Minibinder design against a DUF2116 family Zn-ribbon protein

The site on this DUF2116 family Zn-ribbon domain-containing protein, from Bacteroidota, posed a mixed chemical problem. Leucine and valine side chains lay beside a strand with exposed backbone and among charged residues, so a binder had to cover nonpolar surface without stranding polar groups. Binding, structures and outcomes here were all predicted by a computer model, not measured.

Target sequence: MEKLISCLECGGAMKGRRGKKFCSDQCRAAYHNTQKSDEEKKVLQLNSILRKNRSILKKLNPEGYTNLRPEVLKQLGFDFRFYTHQYKTDQDATYYFCYEWGYQVLEQQGKVLIVQWQKYMKPFSPLPK

Starting binder, 63 residues: SLHERLVSIYAKLGHIEYLINRGIEEARRRGPGAARTLRELEAMLRVHDAKMDAVQRLIKAAQ

Backbone model:
């Protein structure tokens, strides 16, 4: 006598072999469509974080170079975990960019220097444009 | 808004701090002939840092 198991999508009781996951093709399709939508939402969320980071850096740097406390970036909602790319200078300074706006950590001062991307930083782009 | 104006002020002060640091670097390269200028710039930086800290606190209070 087979045991009743539960459909992963609807929770309905069903009979089947070990490993059966869905009571119907409709539930299988709905489950997989929901998973794709959730994955897309995560991508969009990351994009939103990066855009917000870029916007904050741009707003704080109207004159081209700006020396700040990192706490102000946090107060405005900046997320230091996420950036699009790095640039390392010949002097071993590292810039972290959210698109064309970035910052350098000034460790001895406990501050950051906000910068805008310059053409001499071009050598690497993961996306040709 | 007051918050937006304070953030704008803070950004301008941050640019001025960058310029003060550039002036300090130049005075150090010139050596003893710029010693008085270097001391004045370093004193100016300390006062400027205190202003930036104060504006930072105002931004937090205005949220």
């Amino acid at each position: 006598m087979e045991k009743l198991i539960s459909c992963l999508e609807c929770g309905g009781a069903m009979k089947g072999r070990r490993g059966k996951k869905f009571c119907s093709d409709q539930c299988r399709a709905a489950y997989h469509n929901t998973q794709k939508s959730d994955e897309e939402k995560k991508v969009l969320q990351l994009n939103s974080i990066l855009r917000k980071n870029r916007s904050i850096l741009k707003k704080l740097n109207p004159e081209g170079y700006t020396n700040l406390r990192p706490e102000v970036l946090k107060q405005l909602g900046f997320d230091f975990r996420f950036y699009t790319h790095q640039y390392k200078t010949d002097q071993d300074a590292t810039y972290y960019f959210c698109y064309e706006w970035g910052y350098q950590v000034l460790e001895q001062q406990g501050k950051v220097l906000i910068v805008q991307w310059q053409k001499y930083m071009k050598p690497f782009s993961p996306l040709p444009k | 808004s007051l918050h937006e104006r304070l953030v704008s002020i803070y950004a301008k002060l941050g640019h001025i701090e960058y310029l003060i640091n550039r002036g300090i670097e130049e005075a150090r390269r010139r050596g003893p002939g710029a010693a008085r200028t270097l001391r004045e710039l370093e004193a100016m930086l300390r006062v400027h840092d205190a202003k930036m800290d104060a504006v930072q606190r105002l931004i937090k209070a205005a949220q």

The binder's first helix lay across the target's Leu60 and its Thr66 to Leu68 strand, while the second faced target Arg69 and Val72. Every replacement was made in the binder and compared with the parent sequence, the best design up to that point.

Round 1. Glu4→Pro and Gly14→Ala were made together. Glu4 had no lasting contact, while Gly14 formed a backbone-to-backbone hydrogen bond with target Asn67. By the model, the variant was less likely to bind. Ala14 touched target Thr66 and Leu68, but the hydrogen bond was gone. The added methyl may have held the helix off the strand, or proline may have disturbed the helix; the effects were not separated.

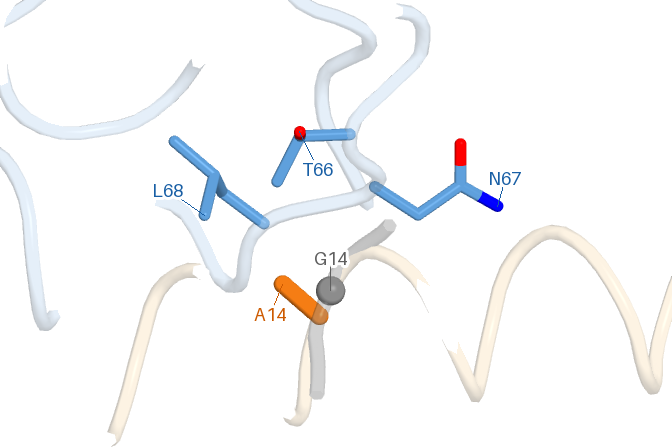
Gly14→Ala near target Thr66, Asn67 and Leu68, with the old side chain in gray, the new in orange and target residues in blue. These views use one predicted model apiece and draw its polar contacts as dashes; the description keeps to bonds found in a majority of the models.

Round 2. Tyr10→Gln replaced a ring that rested on target Leu68 and Val72 and hydrogen-bonded to the backbone of target Arg69. The predicted likelihood of binding fell sharply. The model could not place the variant reliably, perhaps because a polar amide covered this nonpolar patch poorly.

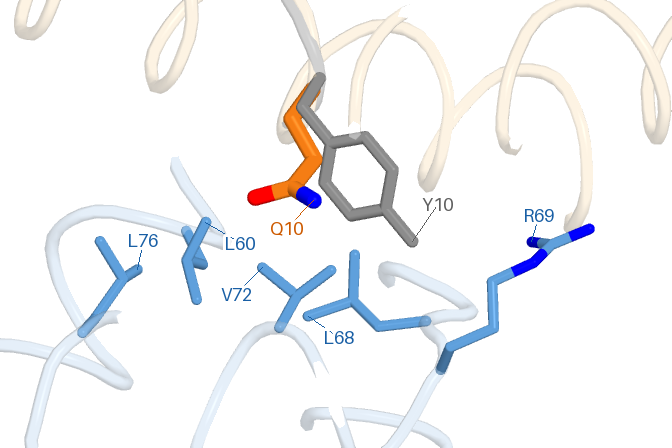
Tyr10→Gln laid onto the parent's pose, with target Leu68, Arg69 and Val72.

Round 3. Glu17→Arg changed a residue that lay against target Asn67 and formed a salt bridge with target Lys111. The model rated binding less likely and gave no dependable pose. Reversing the charge presumably turned attraction to the lysine into repulsion.

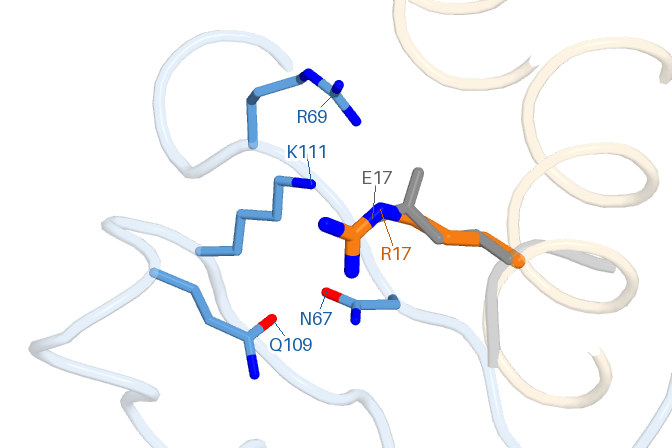
Glu17→Arg laid onto the parent's pose, with target Asn67 and Lys111.

Round 4. Gln56→His altered the second helix where it met target Val72. This design was far more likely to bind, by the model, and became the parent sequence. His56 still touched Val72, which its flat ring may have covered better. Elsewhere, binder Asn21 gained a hydrogen bond to target Asn67 and binder Lys60 reached target Gln75, while Val7 left target Leu76 and Tyr10 lost its bond to target Arg69. These shifts did not clearly explain so large a gain.

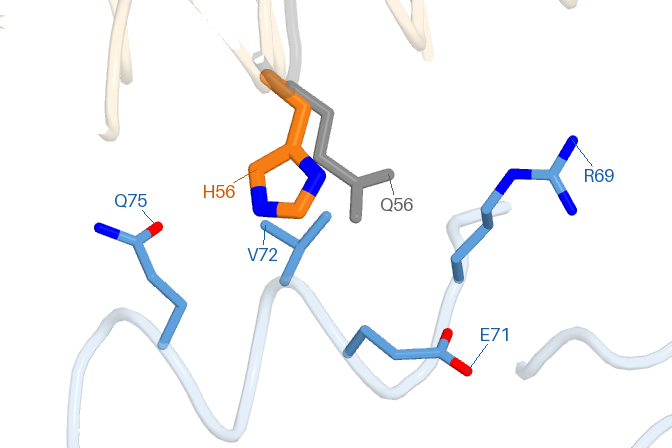
Gln56→His among target Arg69, Glu71, Val72 and Gln75.

Round 5. Tyr10→Phe removed the hydroxyl from the ring on target Leu68 and Val72, and Lys60→Asn shortened the side chain touching target Gln75. Binding became much less likely in the prediction. No trustworthy pose emerged, and the loss could not be assigned to either replacement.

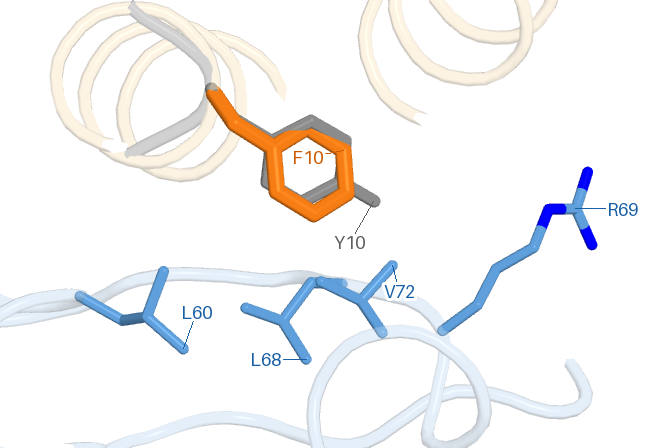
Tyr10→Phe laid onto the parent's pose, with target Leu60, Leu68 and Val72.

Round 6. Glu17→Asp shortened the acid that touched target Asn67 and paired with target Lys111. The model judged the result more likely to bind, and it was carried forward. Asp17 kept both interactions and added a hydrogen bond to Asn67, as binder Asn21 lost its own. The shorter chain probably positioned the carboxylate to serve both partners, with less flexibility to give up.

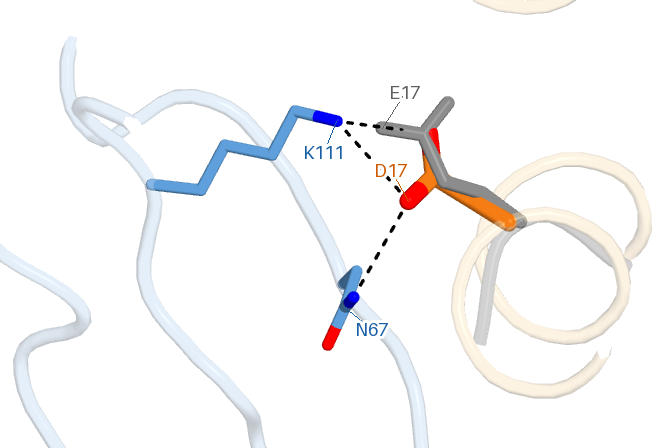
Glu17→Asp beside target Asn67 and Lys111.

Round 7. Tyr10→Gln was tried in the updated parent, where the ring still covered target Leu68 and Val72. The variant was less likely to bind, according to the model. This time it had a defined pose: Gln10 touched the same residues, and binder Met52 also reached Leu68. Contact alone apparently did not make an amide a good partner for these nonpolar side chains.

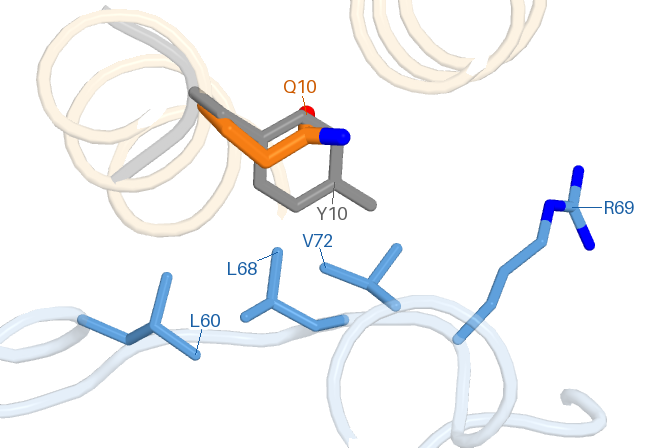
Tyr10→Gln with target Leu60, Leu68, Arg69 and Val72.

Round 8. Tyr10→Gln, at the contact with target Leu68 and Val72, was combined with Glu25→Arg, at a position with no persistent contact. The modelled chance of binding dropped steeply, and the pose was uncertain. Since the glutamine alone had cost less in this parent, Arg25 probably added to the damage, though no contact showed how.

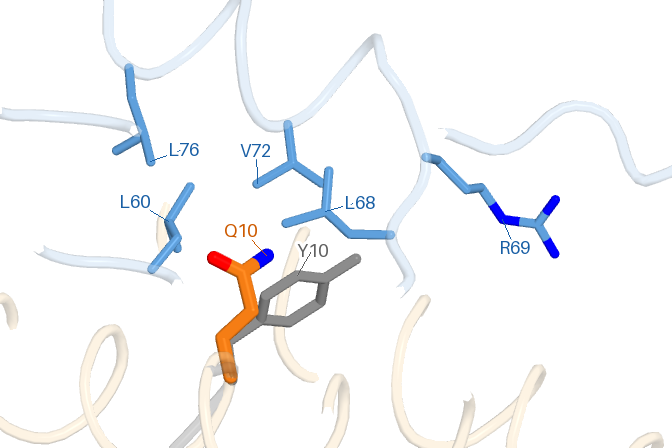
Tyr10→Gln laid onto the parent's pose, with target Leu68, Val72 and Leu76.

Round 9. Tyr18→Gln exchanged the ring lying against target Tyr65 and Leu113 for an amide. By the model, binding was far less likely. Gln18 touched target Tyr65 and Asn67 but no longer reached Leu113, suggesting that a broad nonpolar face was needed to span the tyrosine and leucine.

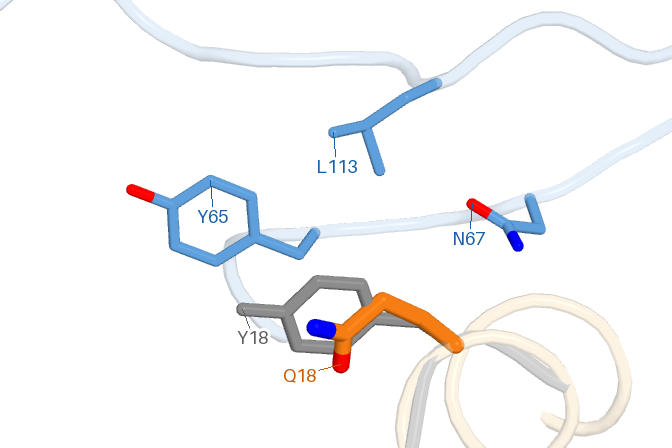
Tyr18→Gln with target Tyr65, Asn67 and Leu113.

Round 10. Ala11→Tyr enlarged a small residue that sat against target Leu60 and Pro62. The prediction made this variant much less likely to bind. Tyr11 reached target Lys59, Leu60, Leu68 and Leu76 but left Pro62, and binder Lys60 lost target Gln75. Despite its wider reach, the ring probably crowded a close fit and shifted the binder.

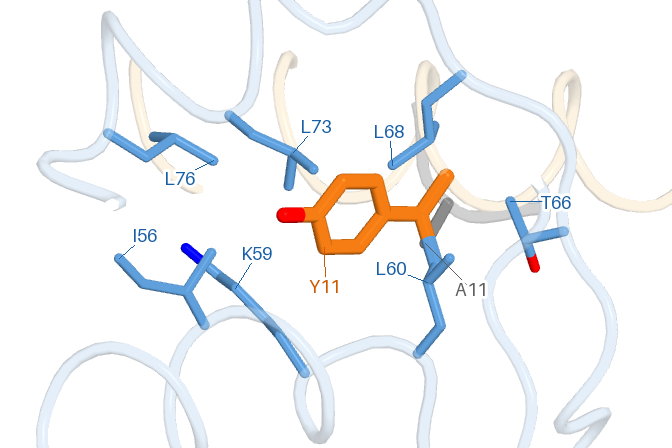
Ala11→Tyr among target Lys59, Leu60, Leu68 and Leu76.

Round 11. Val7→Thr and Tyr10→Leu changed the residues on target Lys59 and on target Leu68 and Val72, respectively. The model found binding about as likely as before, and the parent was retained. Both new side chains kept the old contacts. At least alongside Thr7, position 10 seemed to need nonpolar bulk more than an aromatic ring.

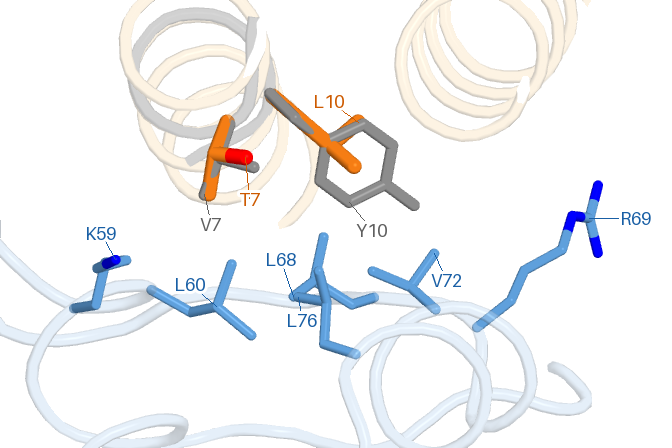
Tyr10→Leu and Val7→Thr with target Lys59, Leu68 and Val72.

Round 12. Asn21→Ser was paired with Glu40→Arg. Asn21 had only grazed target Asn67, Gln109 and Lys111, and Glu40 had no stable contact. Together they made binding more likely, by the model, and both entered the parent sequence. Ser21 hydrogen-bonded to Asn67, while Arg40 formed no lasting contact. The new bond was a plausible cause, but neither replacement was tested alone.

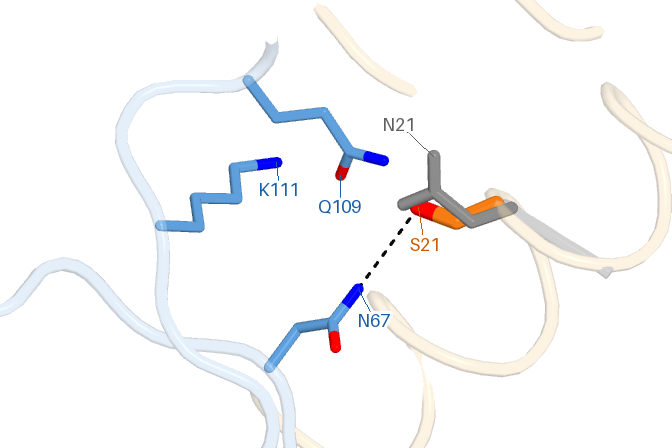
Asn21→Ser near target Asn67, Gln109 and Lys111.

Round 13. Tyr10→Trp put a larger ring where tyrosine met target Leu68 and Val72. The predicted likelihood of binding hardly moved, so tyrosine stayed. Trp10 kept those contacts and reached target Leu76. Binder His3 and Val7 also engaged Leu76, but binder Lys60 lost target Gln75, so gains and losses may have cancelled.

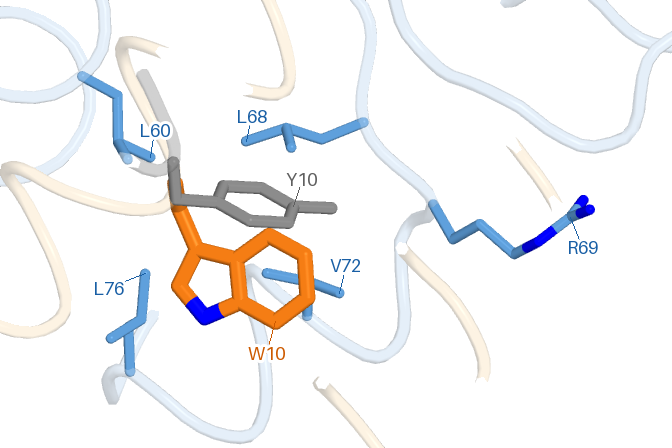
Tyr10→Trp with target Leu68, Val72 and Leu76.

Round 14. Val7→Thr was made alone, at the contact with target Lys59. The variant was about equally likely to bind in the model and was not adopted. Thr7 maintained the contact, probably because it shares valine's branched shape.

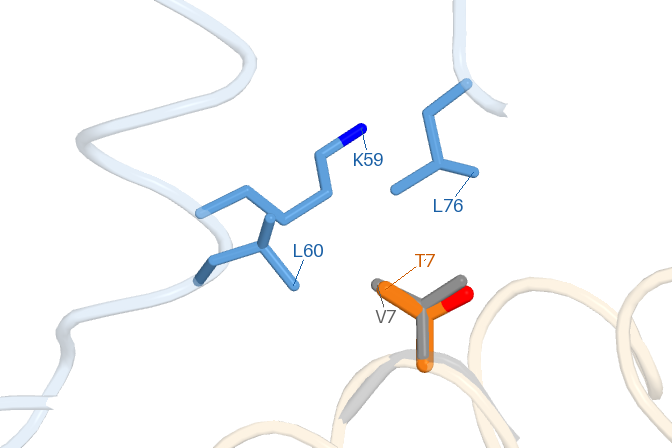
Val7→Thr with target Lys59, Leu60 and Leu76.

Round 15. Tyr10→Phe, over target Leu68 and Val72, was joined by Asp17→Tyr, at the acid bonded to target Asn67 and Lys111. The model considered the pair far less likely to bind and settled on no reliable pose. Losing the salt bridge was a plausible cause. However, Phe10 had also been present in the steep decline of round 5 and was never tested alone.

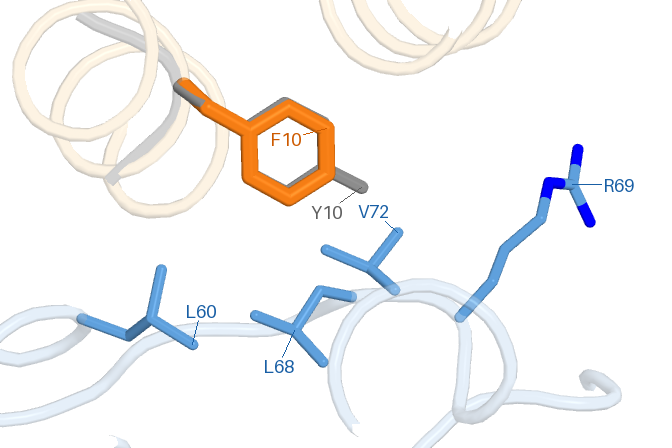
Tyr10→Phe laid onto the parent's pose, with target Leu68, Arg69 and Val72.

Round 16. Tyr18→Phe removed the hydroxyl from a ring then touching target Tyr65, Asn67 and Leu113. Predicted binding was essentially as likely as before, and the parent stood. Phe18 lost Asn67 but kept Tyr65 and Leu113. Taken with round 9, this suggested that the ring mattered more than its hydroxyl.

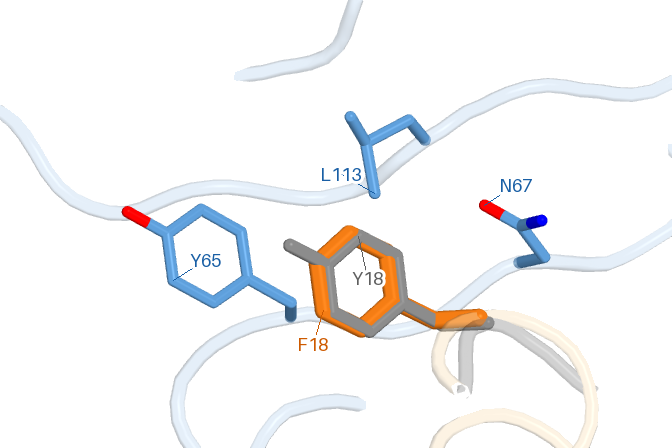
Tyr18→Phe with target Tyr65, Asn67 and Leu113.

The best design came from round 12 and carried Glu17→Asp, Asn21→Ser, Glu40→Arg and Gln56→His. By the model, it was far more likely to bind than the starting sequence, and its interface was predicted with confidence.

Final binder: SLHERLVSIYAKLGHIDYLISRGIEEARRRGPGAARTLRRLEAMLRVHDAKMDAVHRLIKAAQ

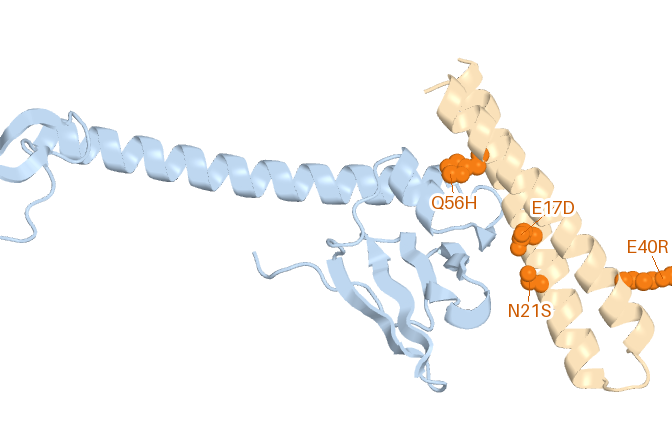
The whole final complex, with the target pale blue, the binder pale orange and side chains that differ from the start as orange spheres.

The predictions favored a first helix held close to the target, with small residues at binder positions 11 and 14 between larger ones. Position 10 suited tyrosine, tryptophan or, alongside Thr7, leucine over target Leu68 and Val72. Position 18 suited an aromatic ring across target Tyr65 and Leu113, and position 7 accepted valine or threonine. Target Asn67 and Lys111 were best served by a short acid at 17, possibly helped by serine at 21.

On the second helix, histidine at 56, against target Glu71 and Val72, gave the largest predicted gain. Binder Asp49 and Asp53 paired with target Lys111 and Arg69, respectively, but were never varied; nor were binder His15 and Gln63, which bonded to target Tyr65 and Gln75. The predictions argued against glutamine at 10 or 18, a bulky ring at 11 and a positive charge at 17. Less certainly, because they appeared only in pairs, they discouraged Pro4, Phe10, Ala14, Tyr17, Arg25 and Asn60 in the binder.